The target, a CS domain-containing protein from Mytilus: MAEKEEYTIPDAITEEISSKIVETYISIPGLEVKWKIPGIGTAELKNNCSVTPTFNTESLEVVAVVKKDNGVEHKYKYTVQKLPGEIIPSECSTKFKDDQITIVLKKANQSSWEVLLQRGLEQAK

The starting binder, a nanobody (VHH) of 115 residues: QLQLVESGGGLVQAGGSMRLSCAASRNIRIGFVGWHRQAPGKQRELVAKITPFSTDYADSVKGRFTISRDNTKNTVYLQMNSLKVEDTAVYYCAADSTLDDREYWGQGTQVTVSS

Computed backbone of the complex, before any changes:
């Protein structure tokens, strides 16, 4: 096994929302957001947090880094090397809330992933 | 379109208990549901939230309030124990829709705690 920079694999829950949309919720303890209007609209990340999504036709990766007050960084990586079907990368996105990222996947085809998602998406190690 | 309806509010004596319910009009598989309150002359504040991974509470209600969810009934509850006069407020249920990137709000239910 190759040794690399250590990342925590976050807890995740995946749901098929509609014929076109799958959402994955990943737990990122310490992720902080700021609201332009409390409780309304899309939250922005605070300056001590960064999230870098990469979407491909059959795979994805989301890297989150949370910097603590003492300068220590907590790093998280959620990786799916083989999705149950194709997605449209340009139509996928991430949304933020305190301690959580929502990954929004737009399916390229309207075939259901429901059976394939009974154990969630497979994560790469 | 999602509708949220709060119920269970009313008048209660300090030290008493009350349970609020928030019924959703459909199963939206929501990731975040929260209870907020607004006291007269104050800004609306988050009181409790429930996510797929955790629950969280404002410091002022920790140990006294409990949020829970029954997905089979599309309902979220707020159990409020050891109520204080400062808990007097209109309580609102809020939820994110997974389909349209919007936050939905109920109409509110009044909770009045008398000494």

The site combines strands and loops of the target. Its strands present nonpolar Ile13, Ile17 and Tyr25, acidic Glu15 and Glu23, basic Lys95 and Lys97, and polar Gln100. Its loops supply Asp11, Asp98, Asp99 and the stretch from Ile37 to Thr42. Residues are numbered sequentially along each chain, not by an antibody scheme.

All structures and effects on binding here are computed, not measured. Each round makes its changes in the running best binder, initially the starting design.

Round 1. Briefly: what is predicted for binding with tyrosine in place of Phe32, methionine in place of Val33 and glutamate in place of Asp96?

Prediction: Binding is impaired, and the starting design stays. There, CDR1's Phe32 rests against target Lys97 and Gln100, its neighbour Val33 has no lasting contact, and CDR3's Asp96 forms a salt bridge with that same lysine. The variant cannot be placed reliably on the target. Larger side chains may crowd the lysine, but no single change can be blamed.

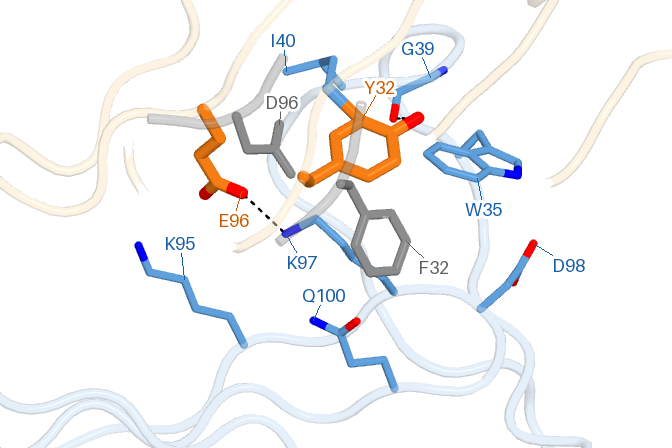
Tyrosine in place of Phe32 and glutamate in place of Asp96 near target Lys97 and Gln100, with old side chains gray, new ones orange and target residues blue. Only one of the repeated predictions is pictured each time, with dashes for its possible hydrogen bonds; the text goes by what most predictions agree on, which may be fewer bonds.

Round 2. Does serine in place of Phe32 make the modelled binder–target association less stable?

Prediction: Yes, it becomes less stable, and the change is dropped. No dependable arrangement of the complex emerges. Serine is small and polar, so it probably leaves bare the surface of target Lys97 and Gln100 that the ring covers, with nothing added to compensate.

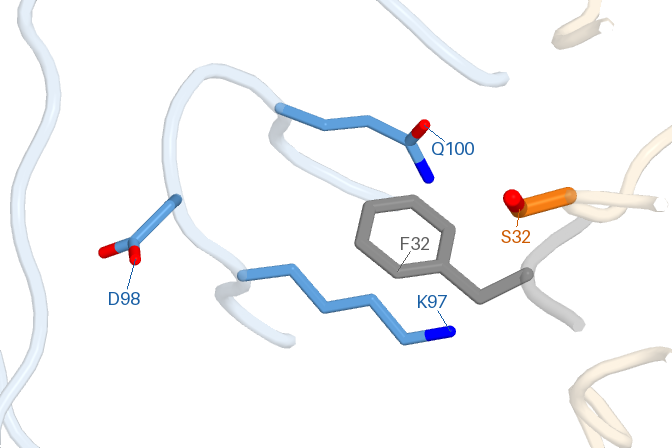
Serine in place of Phe32, beside target Lys97, Asp98 and Gln100.

Round 3. Would you kindly tell me whether the variant with histidine in place of Glu103 is predicted to bind more tightly or more loosely than the running best?

Prediction: Neither; it binds about as well, and Glu103 stays. This CDR3 glutamate only grazes target Ile40, while histidine lies against target Gly39. Trading the charge for this small loop contact seems to matter little.

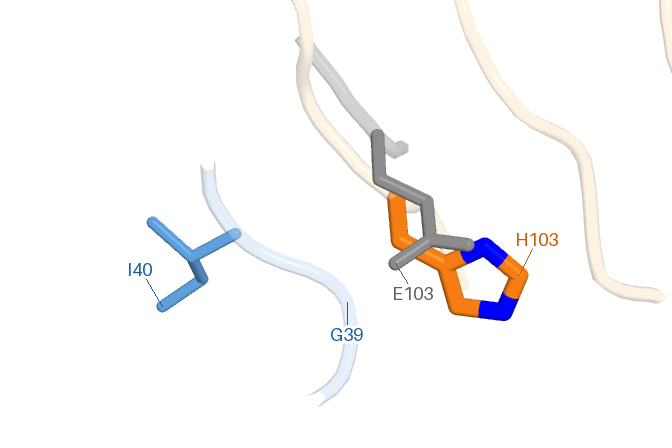
Histidine in place of Glu103, beside target Gly39 and Ile40.

Round 4. Do valine in place of Phe53 and serine in place of Asp96 render the modelled binder less effective at binding?

Prediction: Yes, less effective, so neither is kept. Phe53 in CDR2 nestles among target Asp11, Ala12, Ile13, Tyr25, Ile26, Ser27 and Gln100. Valine would fill less of that space, and serine cannot preserve the salt bridge to target Lys97. Either loss could matter, and the variant's placement is uncertain.

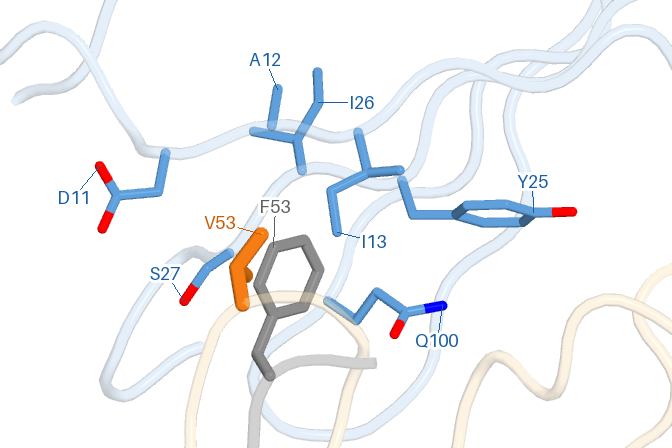
Valine in place of Phe53, among target Ile13, Tyr25 and Gln100.

Round 5. I would be grateful to learn: is the variant with isoleucine in place of Arg29 expected to keep, gain or lose binding?

Prediction: Likely to keep it, which leaves the running best unchanged. Arg29 in CDR1 leans on target Glu15, whereas isoleucine finds no consistent partner. The arginine's contact apparently contributes little, despite the opposite charges.

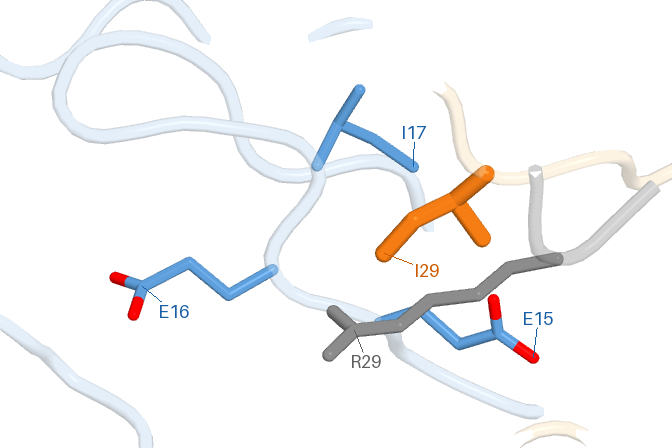
Isoleucine in place of Arg29, near target Glu15, Glu16 and Ile17.

Round 6. Briefly: methionine in place of Phe53, and predicted binding?

Prediction: The change impairs it and is set aside. The variant has no well-defined position on the target. Methionine is hydrophobic too, so this lone change suggests that the patch around target Ile13 and Tyr25 also needs the flat, rigid shape of the ring.

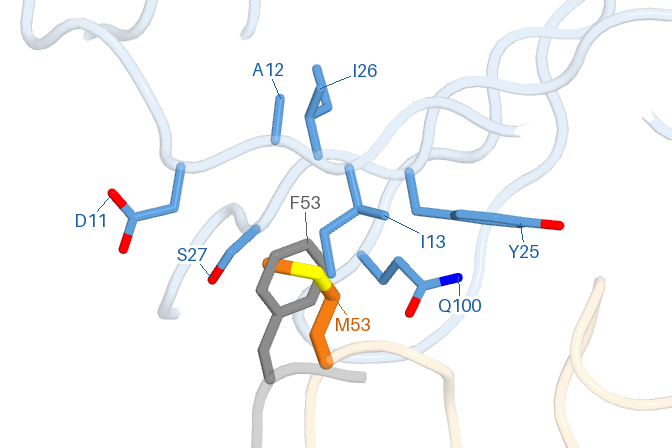
Methionine in place of Phe53, among target Ala12, Ile13, Tyr25 and Ser27.

Round 7. Do serine in place of Phe32, tyrosine in place of Phe53 and alanine in place of Thr98 make the computed association less stable?

Prediction: Yes, it becomes less stable, and none is retained. Thr98 in CDR3 only skims target Ile17, Glu23 and Tyr25, and the variant's contacts cannot be trusted. Serine at binder position 32 is already unfavorable alone, so this does not establish whether position 53 tolerates an added hydroxyl.

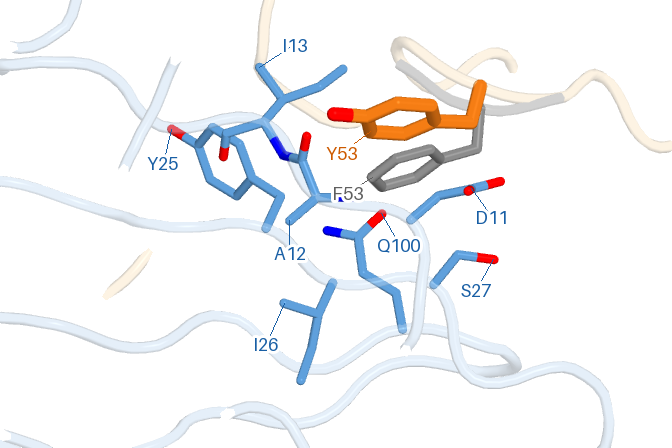
Tyrosine in place of Phe53, overlaid on the earlier design's pose, with target Ile13, Tyr25 and Gln100.

Round 8. Could you tell me whether histidine in place of Arg29 is predicted to give tighter or looser binding than the running best?

Prediction: Tighter, and this variant becomes the running best. Where arginine simply rests on target Glu15, histidine also hydrogen-bonds to it and reaches target Ile17. The backbone of binder Ile30 gains a hydrogen bond to the same glutamate, and binder Pro52 meets target Gln100. A compact polar ring may seat CDR1 against this strand better than either arginine or isoleucine.

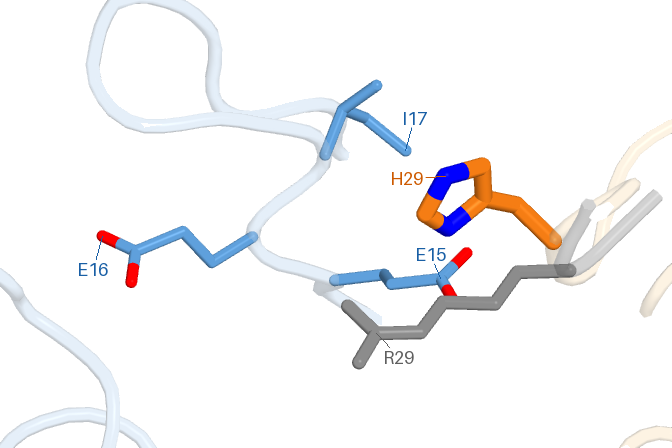
Histidine in place of Arg29, near target Glu15, Glu16 and Ile17.

Round 9. Do arginine in place of His29, tyrosine in place of Ile30 and glutamate in place of Arg102 render the modelled binder less effective?

Prediction: Yes, less effective, so the His29 design stands. The binder shifts, and its restored Arg29 hardly reaches target Glu15, giving up histidine's hydrogen bond. Binder Tyr30 adds contact with target Ile13 but lacks the backbone bond to Glu15. CDR3 position 102 merely brushes target Gly39 either way. The lost hydrogen bonds are a plausible cause, though the changes are not separated.

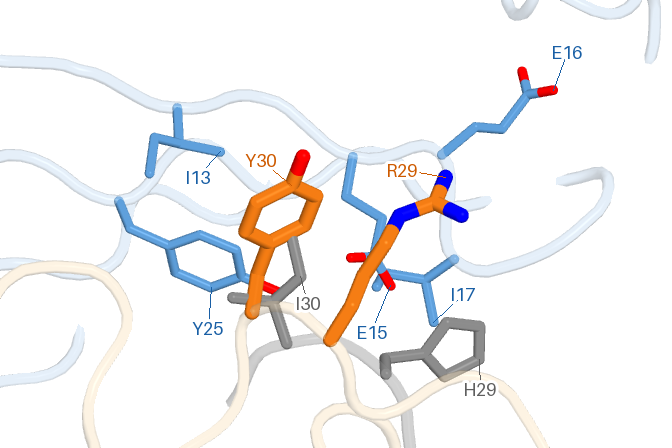
Tyrosine in place of Ile30 and arginine in place of His29, near target Ile13, Glu15 and Tyr25.

Round 10. May I ask whether the variant with arginine in place of Ile30 is expected to keep, gain or lose binding?

Prediction: Likely to gain binding, and Arg30 is carried forward with His29. Isoleucine lies against target Glu15 and Tyr25; arginine lies against target Ile13 and Glu15 and preserves the backbone hydrogen bond. Binder His29 loses its own bond to that glutamate. A long, positive side chain beside the acid may more than repay the loss.

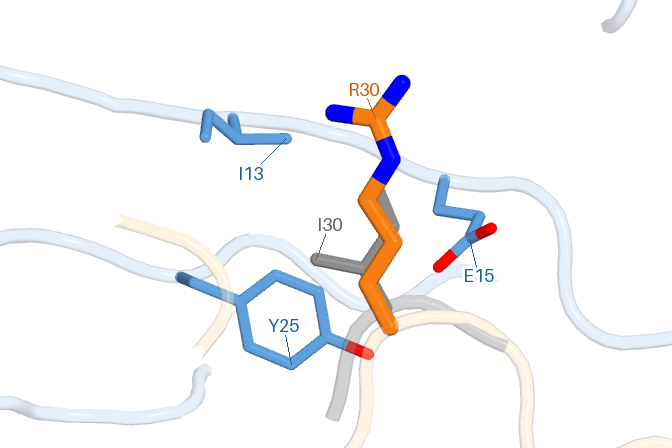
Arginine in place of Ile30, near target Ile13, Glu15 and Tyr25.

Round 11. Briefly: what do serine in place of Phe32 and glutamate in place of Phe53 do to predicted binding?

Prediction: They impair it severely and are discarded. In the running best, Phe32 touches target Ile40 and Lys97, and Phe53 still fills its patch. Without these rings, no credible complex is found. Glutamate would put a charge against nonpolar surface and near target Asp11, which probably adds to the cost of the serine.

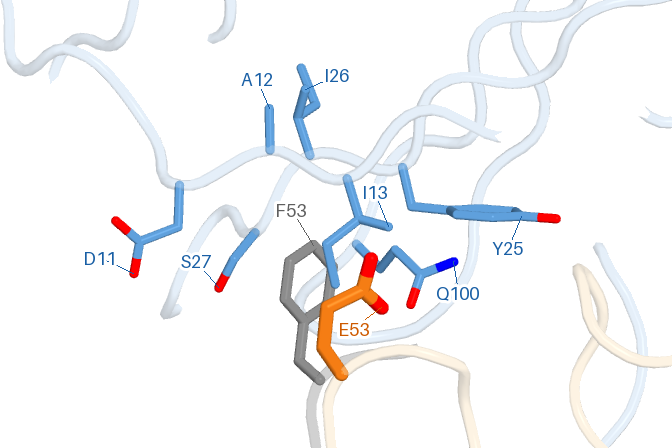
Glutamate in place of Phe53, overlaid on the earlier design's pose, with target Asp11, Ile13 and Tyr25.

Round 12. Do tyrosine in place of Thr98 and glutamine in place of Glu103 make the modelled association less stable?

Prediction: Yes, far less stable, and neither is adopted. Binder Thr98 now sits against target Glu23, while binder Glu103 lightly touches target Ile37, Ile40 and Gly41. The variant's geometry is unresolved. Since position 103 tolerates histidine in round 3, crowding by the bulky tyrosine is the likelier cause, though it is not tested alone.

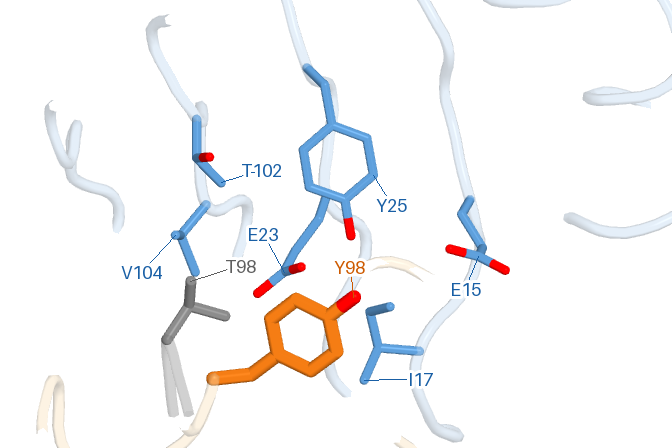
Tyrosine in place of Thr98, overlaid on the earlier design's pose, with target Ile17, Glu23 and Tyr25.

Round 13. Would you kindly say whether the variant with threonine in place of Phe53 and threonine in place of Asp96 is predicted to bind more tightly or more loosely than the running best?

Prediction: Much more loosely, unfortunately, so the running best holds. The variant finds no convincing fit. As in round 4, small neutral side chains replace both the ring beside target Tyr25 and the charge paired with target Lys97, and the two effects cannot be told apart.

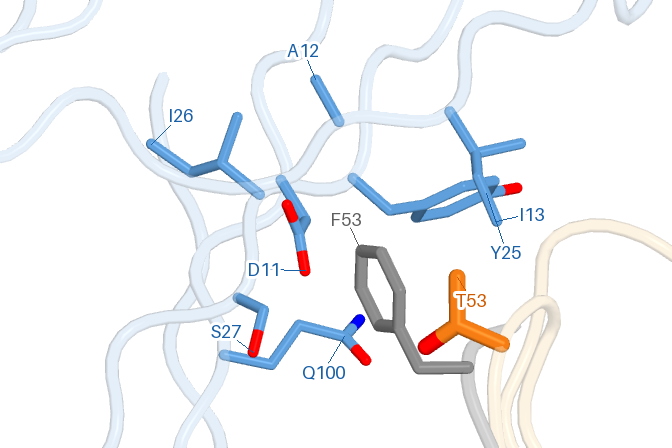
Threonine in place of Phe53, overlaid on the earlier design's pose, with target Ile13, Tyr25 and Gln100.

Round 14. Does histidine in place of Leu99 render the modelled binder less effective at binding?

Prediction: Yes, far less effective, and Leu99 stays. This CDR3 leucine has no persistent contact in the running best, whereas histidine meets target Ile17. Binder His29 leaves that isoleucine and regains its hydrogen bond to target Glu15. Binder Arg30 gains contact with target Tyr25 but loses its backbone bond to the glutamate. That loss may matter, but these mixed contacts do not explain so large a drop.

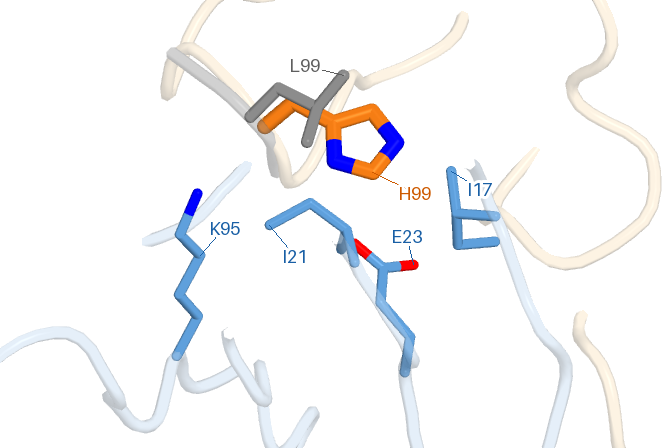
Histidine in place of Leu99, near target Ile17, Ile21 and Glu23.

Round 15. I would be grateful to know: is the variant with arginine in place of Asp101 and histidine in place of Glu103 expected to keep, gain or lose binding?

Prediction: Likely to lose a great deal, so both changes are dropped. Asp101 in CDR3 forms a salt bridge with target Lys95, and the variant cannot be positioned with any certainty. Histidine at 103 makes little difference alone in the starting design, which points tentatively to repulsion between the new arginine and the lysine.

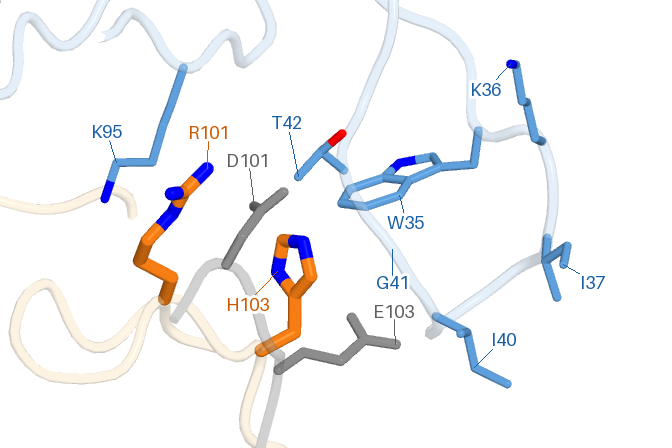
Arginine in place of Asp101 and histidine in place of Glu103, near target Ile40, Thr42 and Lys95.

Round 16. Briefly: how does predicted binding respond to lysine in place of Ser54 and tyrosine in place of Asp101?

Prediction: It improves, and both changes enter the running best. Ser54 in CDR2 has no regular partner, but lysine reaches target Asp99 to form a salt bridge. Binder Tyr101 gives up the bridge to target Lys95, yet lies against target Glu23, Lys95 and Val104 and hydrogen-bonds to the glutamate. The binder shifts, and its Thr98 leaves that glutamate. Either change, or both, could supply the gain.

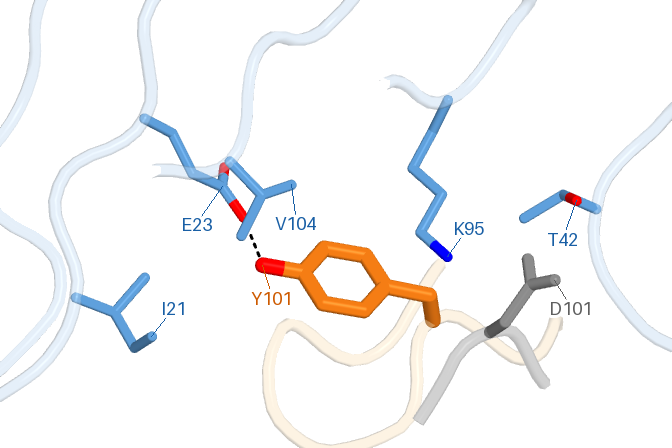
Tyrosine in place of Asp101, near target Glu23, Lys95 and Val104.

Round 17. Does leucine in place of Asp96 make the computed association less stable?

Prediction: Yes, much less stable, and Asp96 remains. No reliable bound structure is obtained. Leucine branches much as aspartate does but has no charge, so this lone change suggests that the salt bridge to target Lys97 is an anchor. Glutamate keeps the charge yet belongs to the poorer variant of round 1, so length may count too.

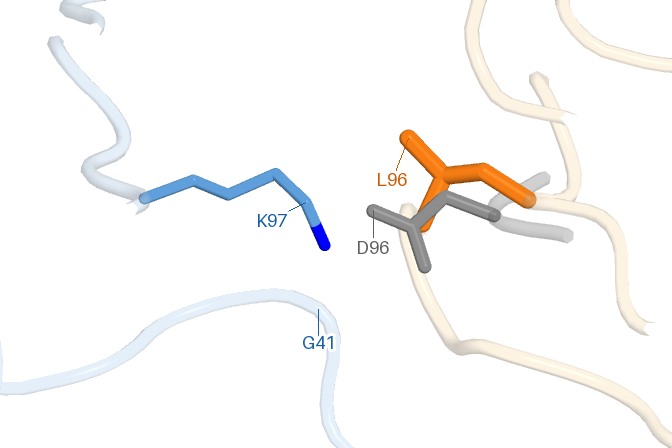
Leucine in place of Asp96, near target Gly41 and Lys97.

Round 18. Could you tell me whether asparagine in place of Phe32, valine in place of Gly34 and aspartate in place of Tyr101 are predicted to give tighter or looser binding than the running best?

Prediction: Tighter, and all three are kept. Phe32 rests on target Lys97 and Gln100, which asparagine only brushes, along with target Gly39 and Ile40. In CDR1, Val34 presses on the latter pair, where glycine has no stable contact. Binder Asp101 trades tyrosine's contacts for the earlier salt bridge to target Lys95.

The binder shifts again, bringing its Arg30 onto target Tyr25 and its framework His36 against target Pro38, with a hydrogen bond to the proline's backbone. A closer fit to this loop may offset losing the ring, unlike in round 2, but no change can be credited alone.

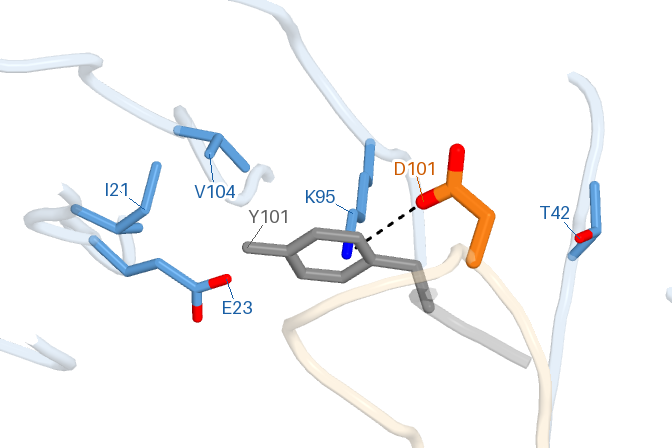
Aspartate in place of Tyr101, near target Glu23, Lys95 and Val104.

The round 18 variant ranks best overall and is predicted to bind far better than the start, with a confidently modelled interface. It differs from the start by His29, Arg30, Asn32, Val34 and Lys54.

Its sequence: QLQLVESGGGLVQAGGSMRLSCAASRNIHRGNVVWHRQAPGKQRELVAKITPFKTDYADSVKGRFTISRDNTKNTVYLQMNSLKVEDTAVYYCAADSTLDDREYWGQGTQVTVSS

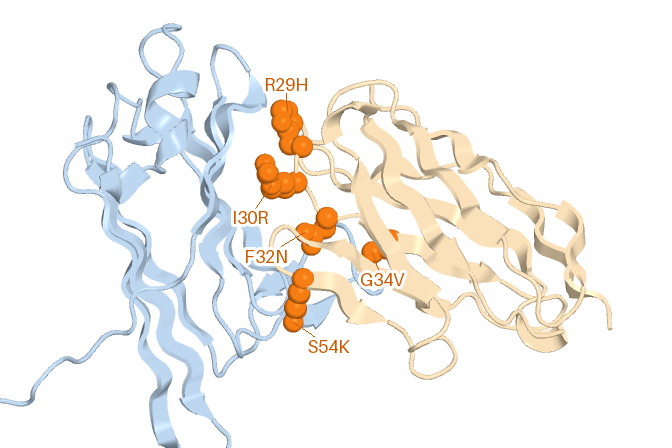
The whole final complex, with the target pale blue, the binder pale orange and the side chains that differ from the start as orange spheres.

What, then, does this target want? The predictions most clearly favor phenylalanine at binder position 53, against target Ile13 and Tyr25, and aspartate at 96, paired with target Lys97. Every variant that replaces either fares worse. Along the strand bearing target Glu15, they favor binder His29 and Arg30, each supported by a single change, with the backbone of position 30 hydrogen-bonded to that glutamate.

Evidence from combined changes favors binder Lys54 opposite target Asp99, and a small hydrophobic side chain, valine, at 34 against target Gly39 and Ile40. In the final model, binder His36, Leu46 and Trp105 also meet that loop and binder Lys49 pairs with target Asp98, though none of these is varied. Binder position 101 can hold aspartate or tyrosine beside target Lys95.

The predictions disfavor serine at binder position 32 and histidine at 99 and, less certainly, a bulky ring at 98 or a positive charge at 101.